The target was a DUF551 domain-containing protein from Xanthomonadales. The binding site lay mainly on two helices near the N-terminus of the sequence used, where exposed hydrophobic side chains were bordered by charged ones.

Target sequence: MADHMTAEQLRKQLVEIEMYARTRCLADDAGNKPDPNSALVHIANTLSQLAARLSGMAAVPTWQPIGTAPKDDQWILGWRAHDVKPLIVRFDPLFDEFEDESGTHIYHLTYWHSLPAAPEPPHV

The starting design was a 64-residue minibinder that contacted this site through two helices of its own: DDDAEDEVAEALREIAERSSELARRAMEYYRSGKASDGILEVYRALQALVDEAEPLEARLYLSR

Folding the sequences together gives this model.
């Protein structure tokens, strides 16, 4: 029974995300519509997690489209299509742009990846 | 038997790719300030994903 429980669980989560999105598209009885900004962020994060589970590769991060990149102050790897190596960047919420370690804003990122864990130091 | 498992794995991989792309599009709507218009488009795309995923096991049994 290969991955039946995993596929079923992921389908159920897709349905839950879809129902959540539906409630965020509709106005309530008073004509008020929920804030779509928080809904889009929640949906994007949940879909990224779901994609990892669907692929069965949750333990190994992959390059992801830059649109799914974290917009907190964590450092990540960014990739520009013409580069031969990644950049270390973080999101600058003041300018709604990614910046490198020097504070220079970086444009044209297409993919991102979490930073690898630091290697263990050489023993003494 | 193996063919049906391969078809499910391929469909799940395609759903995973489209889910990742949709997450990127959702963040583009958020970042560009177009969330009110974008949330409906994201909902439509989610409906399509659900429609493809929901009968997946049943399709395996029927496609043997």
């Amino acid at each position: 029974m290969a991955d039946h429980m995993t596929a079923e669980q992921l389908r159920k989560q897709l349905v839950e995300i879809e129902m959540y999105a539906r409630t965020r598209c509709l106005a309530d009885d008073a004509g008020n519509k929920p804030d779509p900004n928080s809904a889009l962020v929640h949906i994007a994060n949940t879909l990224s997690q779901l994609a990892a589970r669907l692929s069965g590769m949750a333990a190994v991060p992959t390059w992801q489209p830059i649109g799914t990149a974290p917009k907190d102050d964590q450092w990540i790897l960014g990739w520009r299509a013409h580069d031969v190596k990644p950049l270390i960047v973080r999101f600058d919420p003041l300018f709604d742009e990614f910046e490198d370690e020097s504070g220079t804003h970086i444009y044209h990122l297409t993919y991102w990846h979490s930073l690898p864990a630091a290697p263990e130091p050489p023993h003494v | 038997d193996d063919d049906a498992e391969d078809e499910v794995a391929e469909a799940l991989r395609e759903i995973a790719e489209r889910s990742s792309e949709l997450a990127r599009r959702a963040m583009e709507y958020y970042r560009s300030g177009k969330a009110s218009d974008g949330i409906l488009e994201v909902y439509r795309a989610l409906q399509a994903l659900v429609d493809e995923a929901e009968p997946l096991e049943a399709r395996l049994y029927l496609s043997r």

All structures and changes in binding described here were computed, and none was measured experimentally. Each trial mutated the best design so far, termed the baseline, and was compared with it.

## Trial 1: D6E

D6E lengthened an acidic side chain in the binder's first helix that had no consistent contact with the target. Predicted binding was on par with the baseline. E6 also stayed clear of the target, and although binder A53 gained contact with target L10, the mutation was not kept.

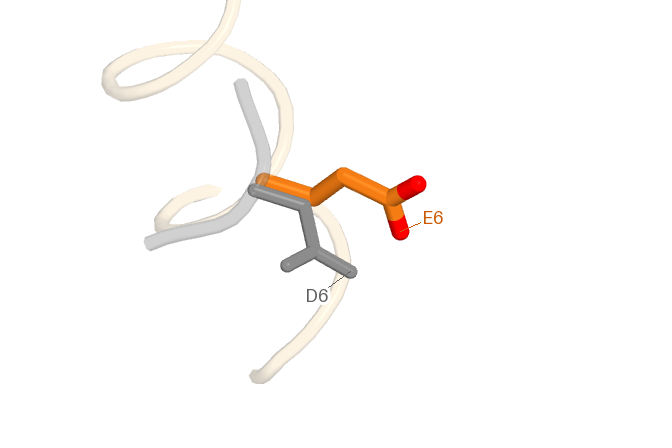
The D6E mutation, with the old side chain in gray and the new in orange; target residues, blue in the close-ups, are too distant to appear here. Here and below, any dashes link polar atoms that lie close in one sampled model; the text goes by what most predictions agree on, which may be fewer bonds.

## Trial 2: D2P

D2P placed proline in the binder's N-terminal loop, where aspartate had made no regular target contact. The variant was expected to bind about as tightly as the baseline. P2 likewise lay outside the interface, which probably explained the tolerance, and the starting design was retained.

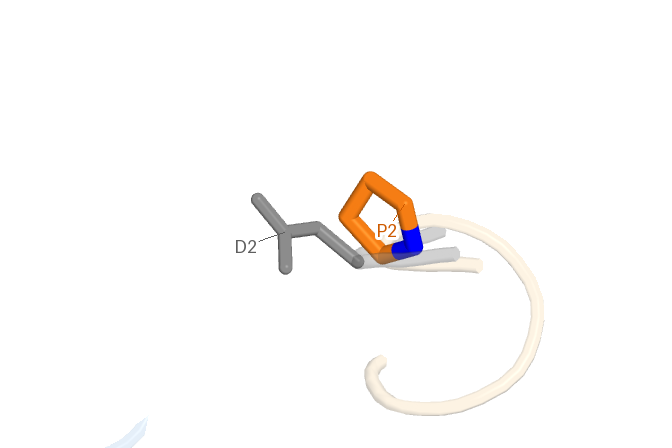
The D2P mutation, with no target residue near enough to draw.

## Trial 3: V42A

V42A trimmed a second-helix valine that rested against target L40 and I43. The mutation lowered predicted affinity and was discarded. A42 reached only I43, and the binder shifted, gaining contacts at target A58 and L47 but losing others at C25, L40 and V41. Valine's two additional methyl groups probably helped to seat the helix.

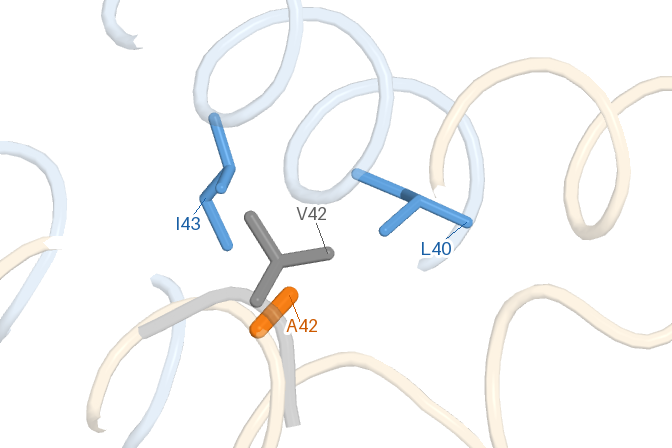
The V42A mutation beside target L40 and I43.

## Trial 4: V50A

V50A made the same substitution two turns further along, where valine touched target L14, V15 and E18. The modelled interaction was greatly weakened, and the mutation was rejected. No reliable binding arrangement emerged, suggesting that alanine was too small to cover this largely hydrophobic patch.

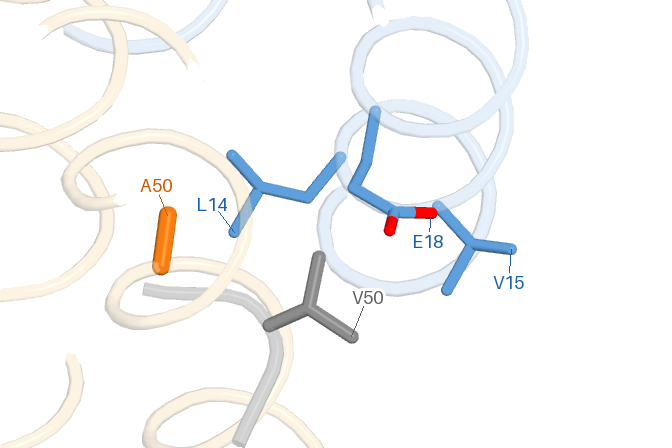
The V50A mutation with target L14, V15 and E18.

## Trial 5: D2P and L12R

D2P, in the loop away from the target, was combined with L12R, which replaced a first-helix leucine lying against target L54. The prediction was that the pair strengthened binding, and both mutations entered the baseline. P2 still made no steady contact, while R12 hydrogen-bonded to the backbone of target M5. Since D2P alone had been neutral, the likelier cause was arginine, whose long side chain can donate hydrogen bonds to a backbone carbonyl.

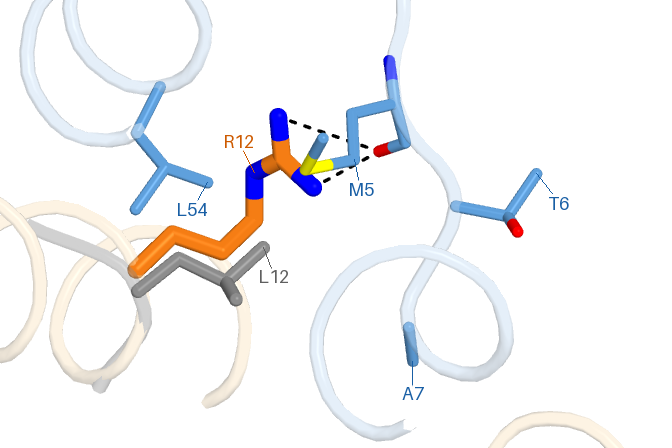
The L12R mutation with target M5, T6, A7 and L54.

## Trial 6: S19T

S19T added a methyl group to a first-helix serine in contact with target L47. Binding was predicted to be far looser than the baseline, so serine stayed. The variant could not be placed on the target with confidence. A branched side chain may have been too bulky where the helices met.

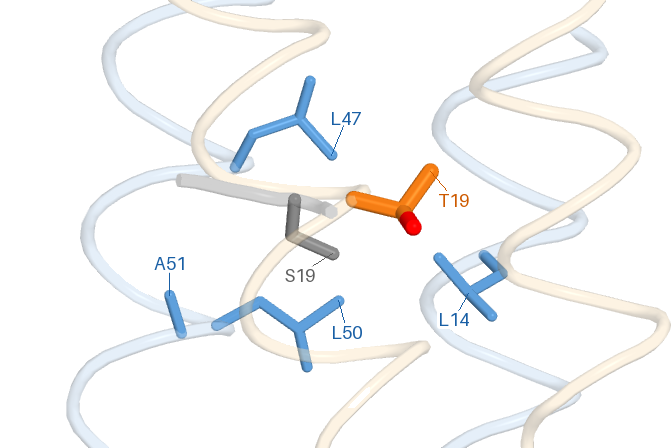
The S19T mutation with target L14, L47, L50 and A51.

## Trial 7: D6E

D6E was applied to the baseline carrying P2 and R12, in which D6 still had no lasting target contact. This variant was expected to bind much more weakly and was set aside. It yielded no dependable model of the complex. The contacts offered no explanation, and the neutral result in trial 1 argued against reading much into it.

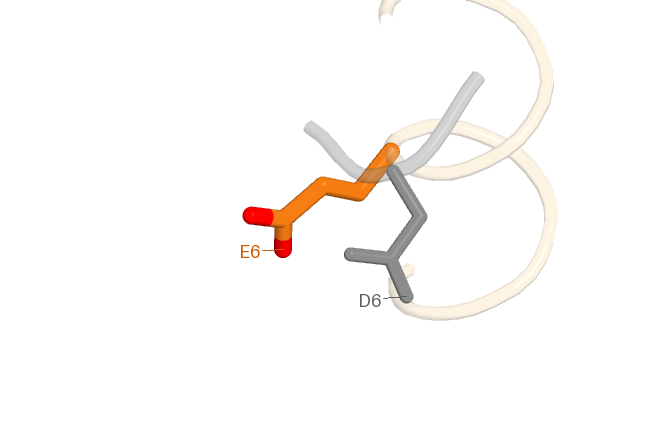
The D6E mutation, with no target residue within drawing distance.

## Trial 8: I39V

I39V removed one carbon from a second-helix isoleucine nestled among target C25, P36 and L40. Computed affinity fell far below the baseline, and the mutation was dropped. No convincing bound structure was obtained. Valine preserved the branching but perhaps lacked the reach to fill this hydrophobic recess.

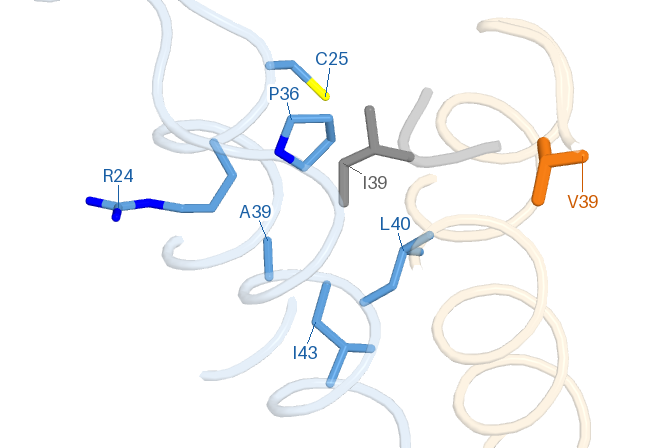
The I39V mutation amid target R24, C25, P36, A39, L40 and I43.

## Trial 9: I39M

I39M replaced the same isoleucine, and its fit against target C25, P36 and L40, with a longer, unbranched side chain. The predicted interaction was much weaker, and isoleucine was retained. The binder moved, leaving M39 against target A7 and L10 and separating binder A53 from target R11. Together with trial 8, this implied that the recess required isoleucine's shape as well as its hydrophobicity.

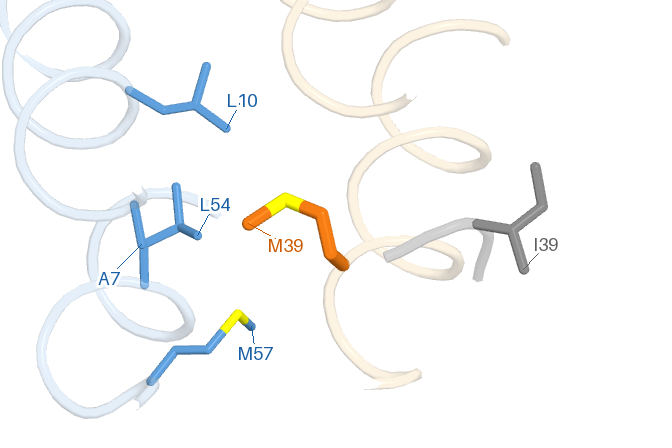
The I39M mutation with target A7, L10, L54 and M57.

## Trial 10: S19A and V42L

S19A removed the hydroxyl from the serine touching target L47, and V42L enlarged the valine touching target L40 and I43. Together they were predicted to weaken binding greatly, and neither was adopted. A19 only grazed target L47, L50 and A51, and L42 only grazed L40 and I43. Binder Y30 lost target L40, although some contacts formed elsewhere. The close fit was probably disturbed, but the two effects could not be separated.

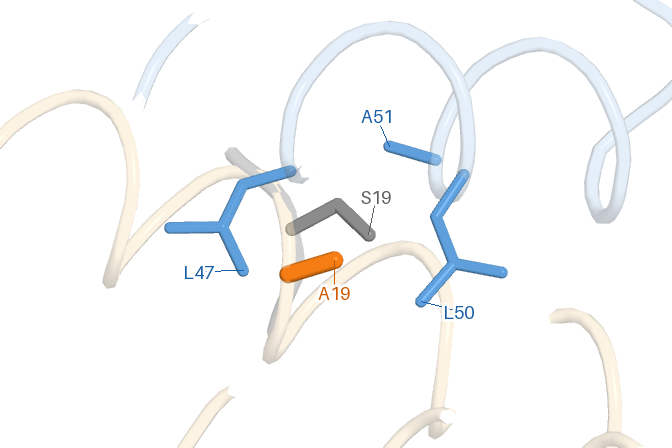
The S19A mutation with target L47, L50 and A51.

## Trial 11: Y30F and L46G

Y30F took the hydroxyl from a first-helix tyrosine lying over target N37, L40 and V41, while L46G removed a second-helix side chain contacting target I17, E18 and L47. Modelled binding was far looser than the baseline, which was kept. No trustworthy complex was found. Glycine could have both left a cavity and destabilized the helix, but neither mutation was tested alone.

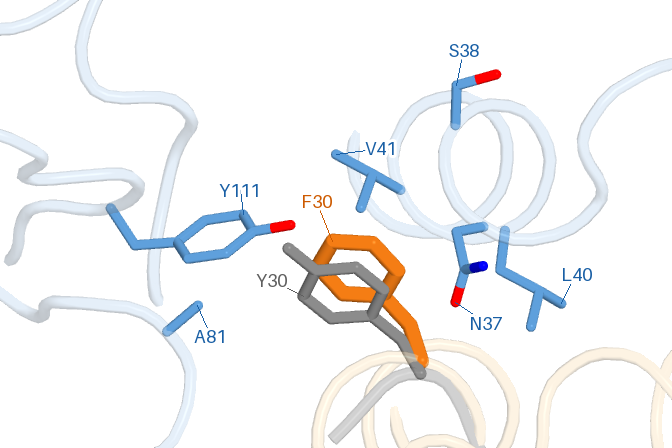
The Y30F mutation with target N37, S38, L40, V41, A81 and Y111.

## Trial 12: S36E

S36E introduced a charge early in the second helix, where serine had only brushed target P36. The variant was expected to bind about as well as the baseline and was not carried forward. E36 formed a salt bridge with target K33, and binder E57 no longer lay near the like-charged target E8. An exposed ion pair may gain little over the same groups interacting with water.

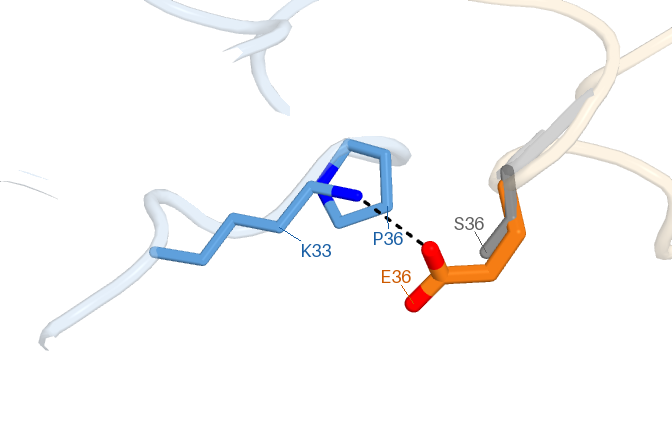
The S36E mutation with target K33 and P36.

## Trial 13: Q47E and E54N

In the second helix, Q47E charged a glutamine resting on target E18, and E54N neutralized a glutamate that scarcely reached target R11. Predicted affinity remained about the same, and the baseline stood. E47 stayed against E18 despite their like charges, N54 hydrogen-bonded to R11, and binder A16 gained target A51. Repulsion and the new bond may have cancelled, or both may have mattered little.

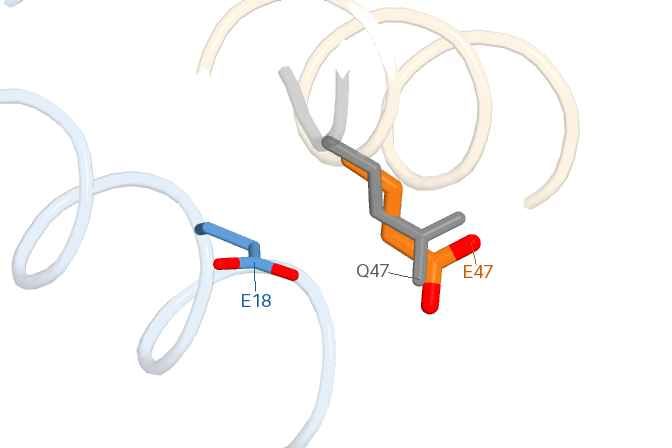
The Q47E mutation beside target E18.

## Trial 14: L60E

L60E replaced a leucine near the end of the second helix that had no persistent target contact. The modelled interaction was strengthened, and the variant became the baseline. E60 lay against target A7 and hydrogen-bonded to its backbone. A7 sat at the start of a helix, where free amide groups and a partial positive charge would plausibly suit a carboxylate.

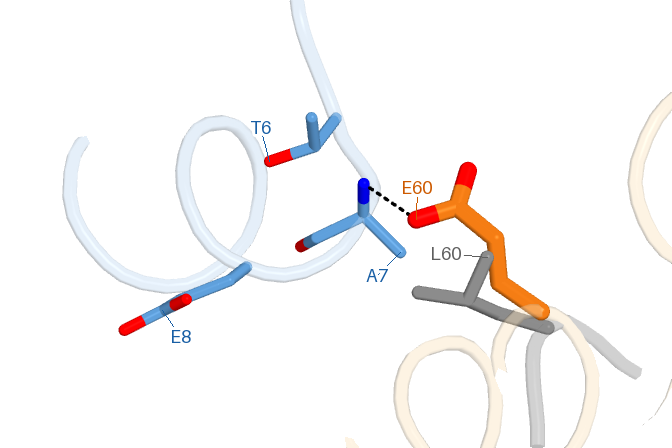
The L60E mutation with target T6, A7 and E8.

## Trial 15: D6E

D6E was tested on the baseline that now included E60, with D6 still outside the interface. Predicted binding was essentially unchanged, and aspartate was kept. E6 made no regular contact, as in trial 1, so the loss in trial 7 seemed specific to that background or to uncertainty in the prediction.

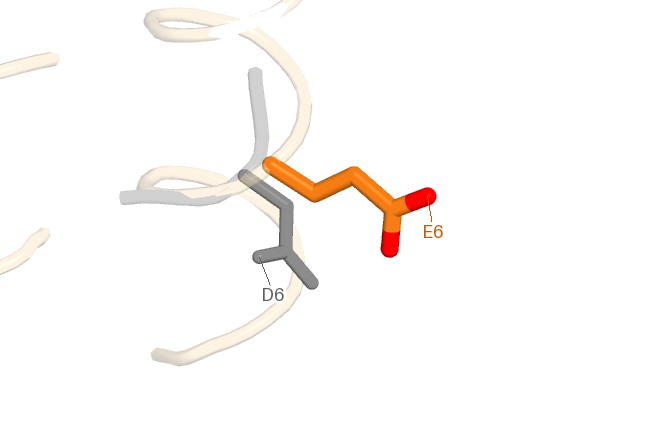
The D6E mutation, with no target residue close enough to show.

## Trial 16: L40E

L40E replaced a second-helix leucine that made only glancing contact with target C25. Binding was predicted to be tighter than the baseline, and the mutation was adopted. E40 lay against target C25 and K33 and formed a salt bridge with the lysine. Binder S36 also gained hydrogen bonds to K33, while binder I39 lost target P36. This network around K33 may explain why E40 helped where the lone salt bridge from E36 had not.

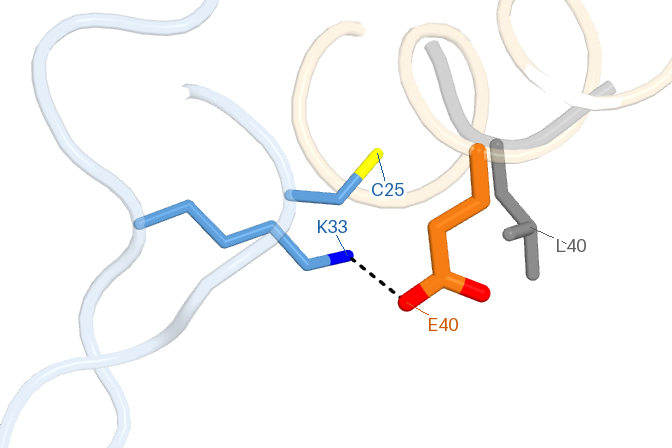
The L40E mutation with target C25 and K33.

## The resulting design and the target's preferences

The best design carried D2P, L12R, L40E and L60E. It was predicted to bind far better than the starting design, with a confidently modelled interface.

Final sequence: DPDAEDEVAEARREIAERSSELARRAMEYYRSGKASDGIEEVYRALQALVDEAEPLEAREYLSR

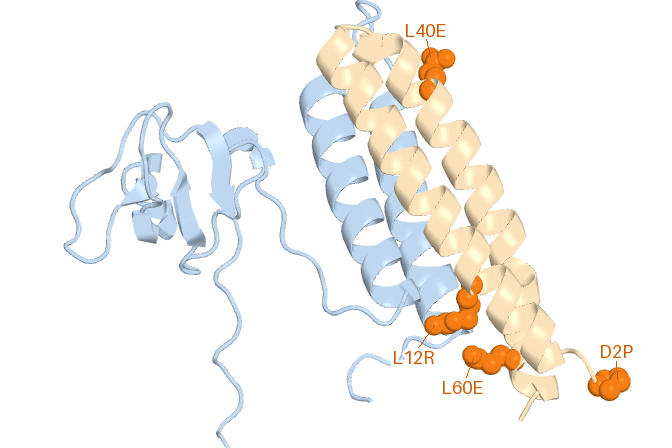
The final complex, with the target in pale blue, the binder in pale orange and the mutated side chains as orange spheres.

The predictions favored a closely fitted, mostly hydrophobic core on the binder: isoleucine at 39 against target C25 and L40, valine at 42 against L40 and I43, valine at 50 against L14 and V15, and a small serine at 19 against L47. Binder Y30, Y43 and L46 also lined this core, although their individual contributions were not isolated.

At the margins, the predictions favored long, charged side chains on the binder: arginine at 12 for the backbone of target M5, glutamate at 60 for the backbone of A7, and glutamate at 40, supported by S36, for K33. They disfavored shrinking or reshaping the core residues, even conservatively, and gave no reward for an isolated salt bridge from position 36 or for changes made solely at positions distant from the target.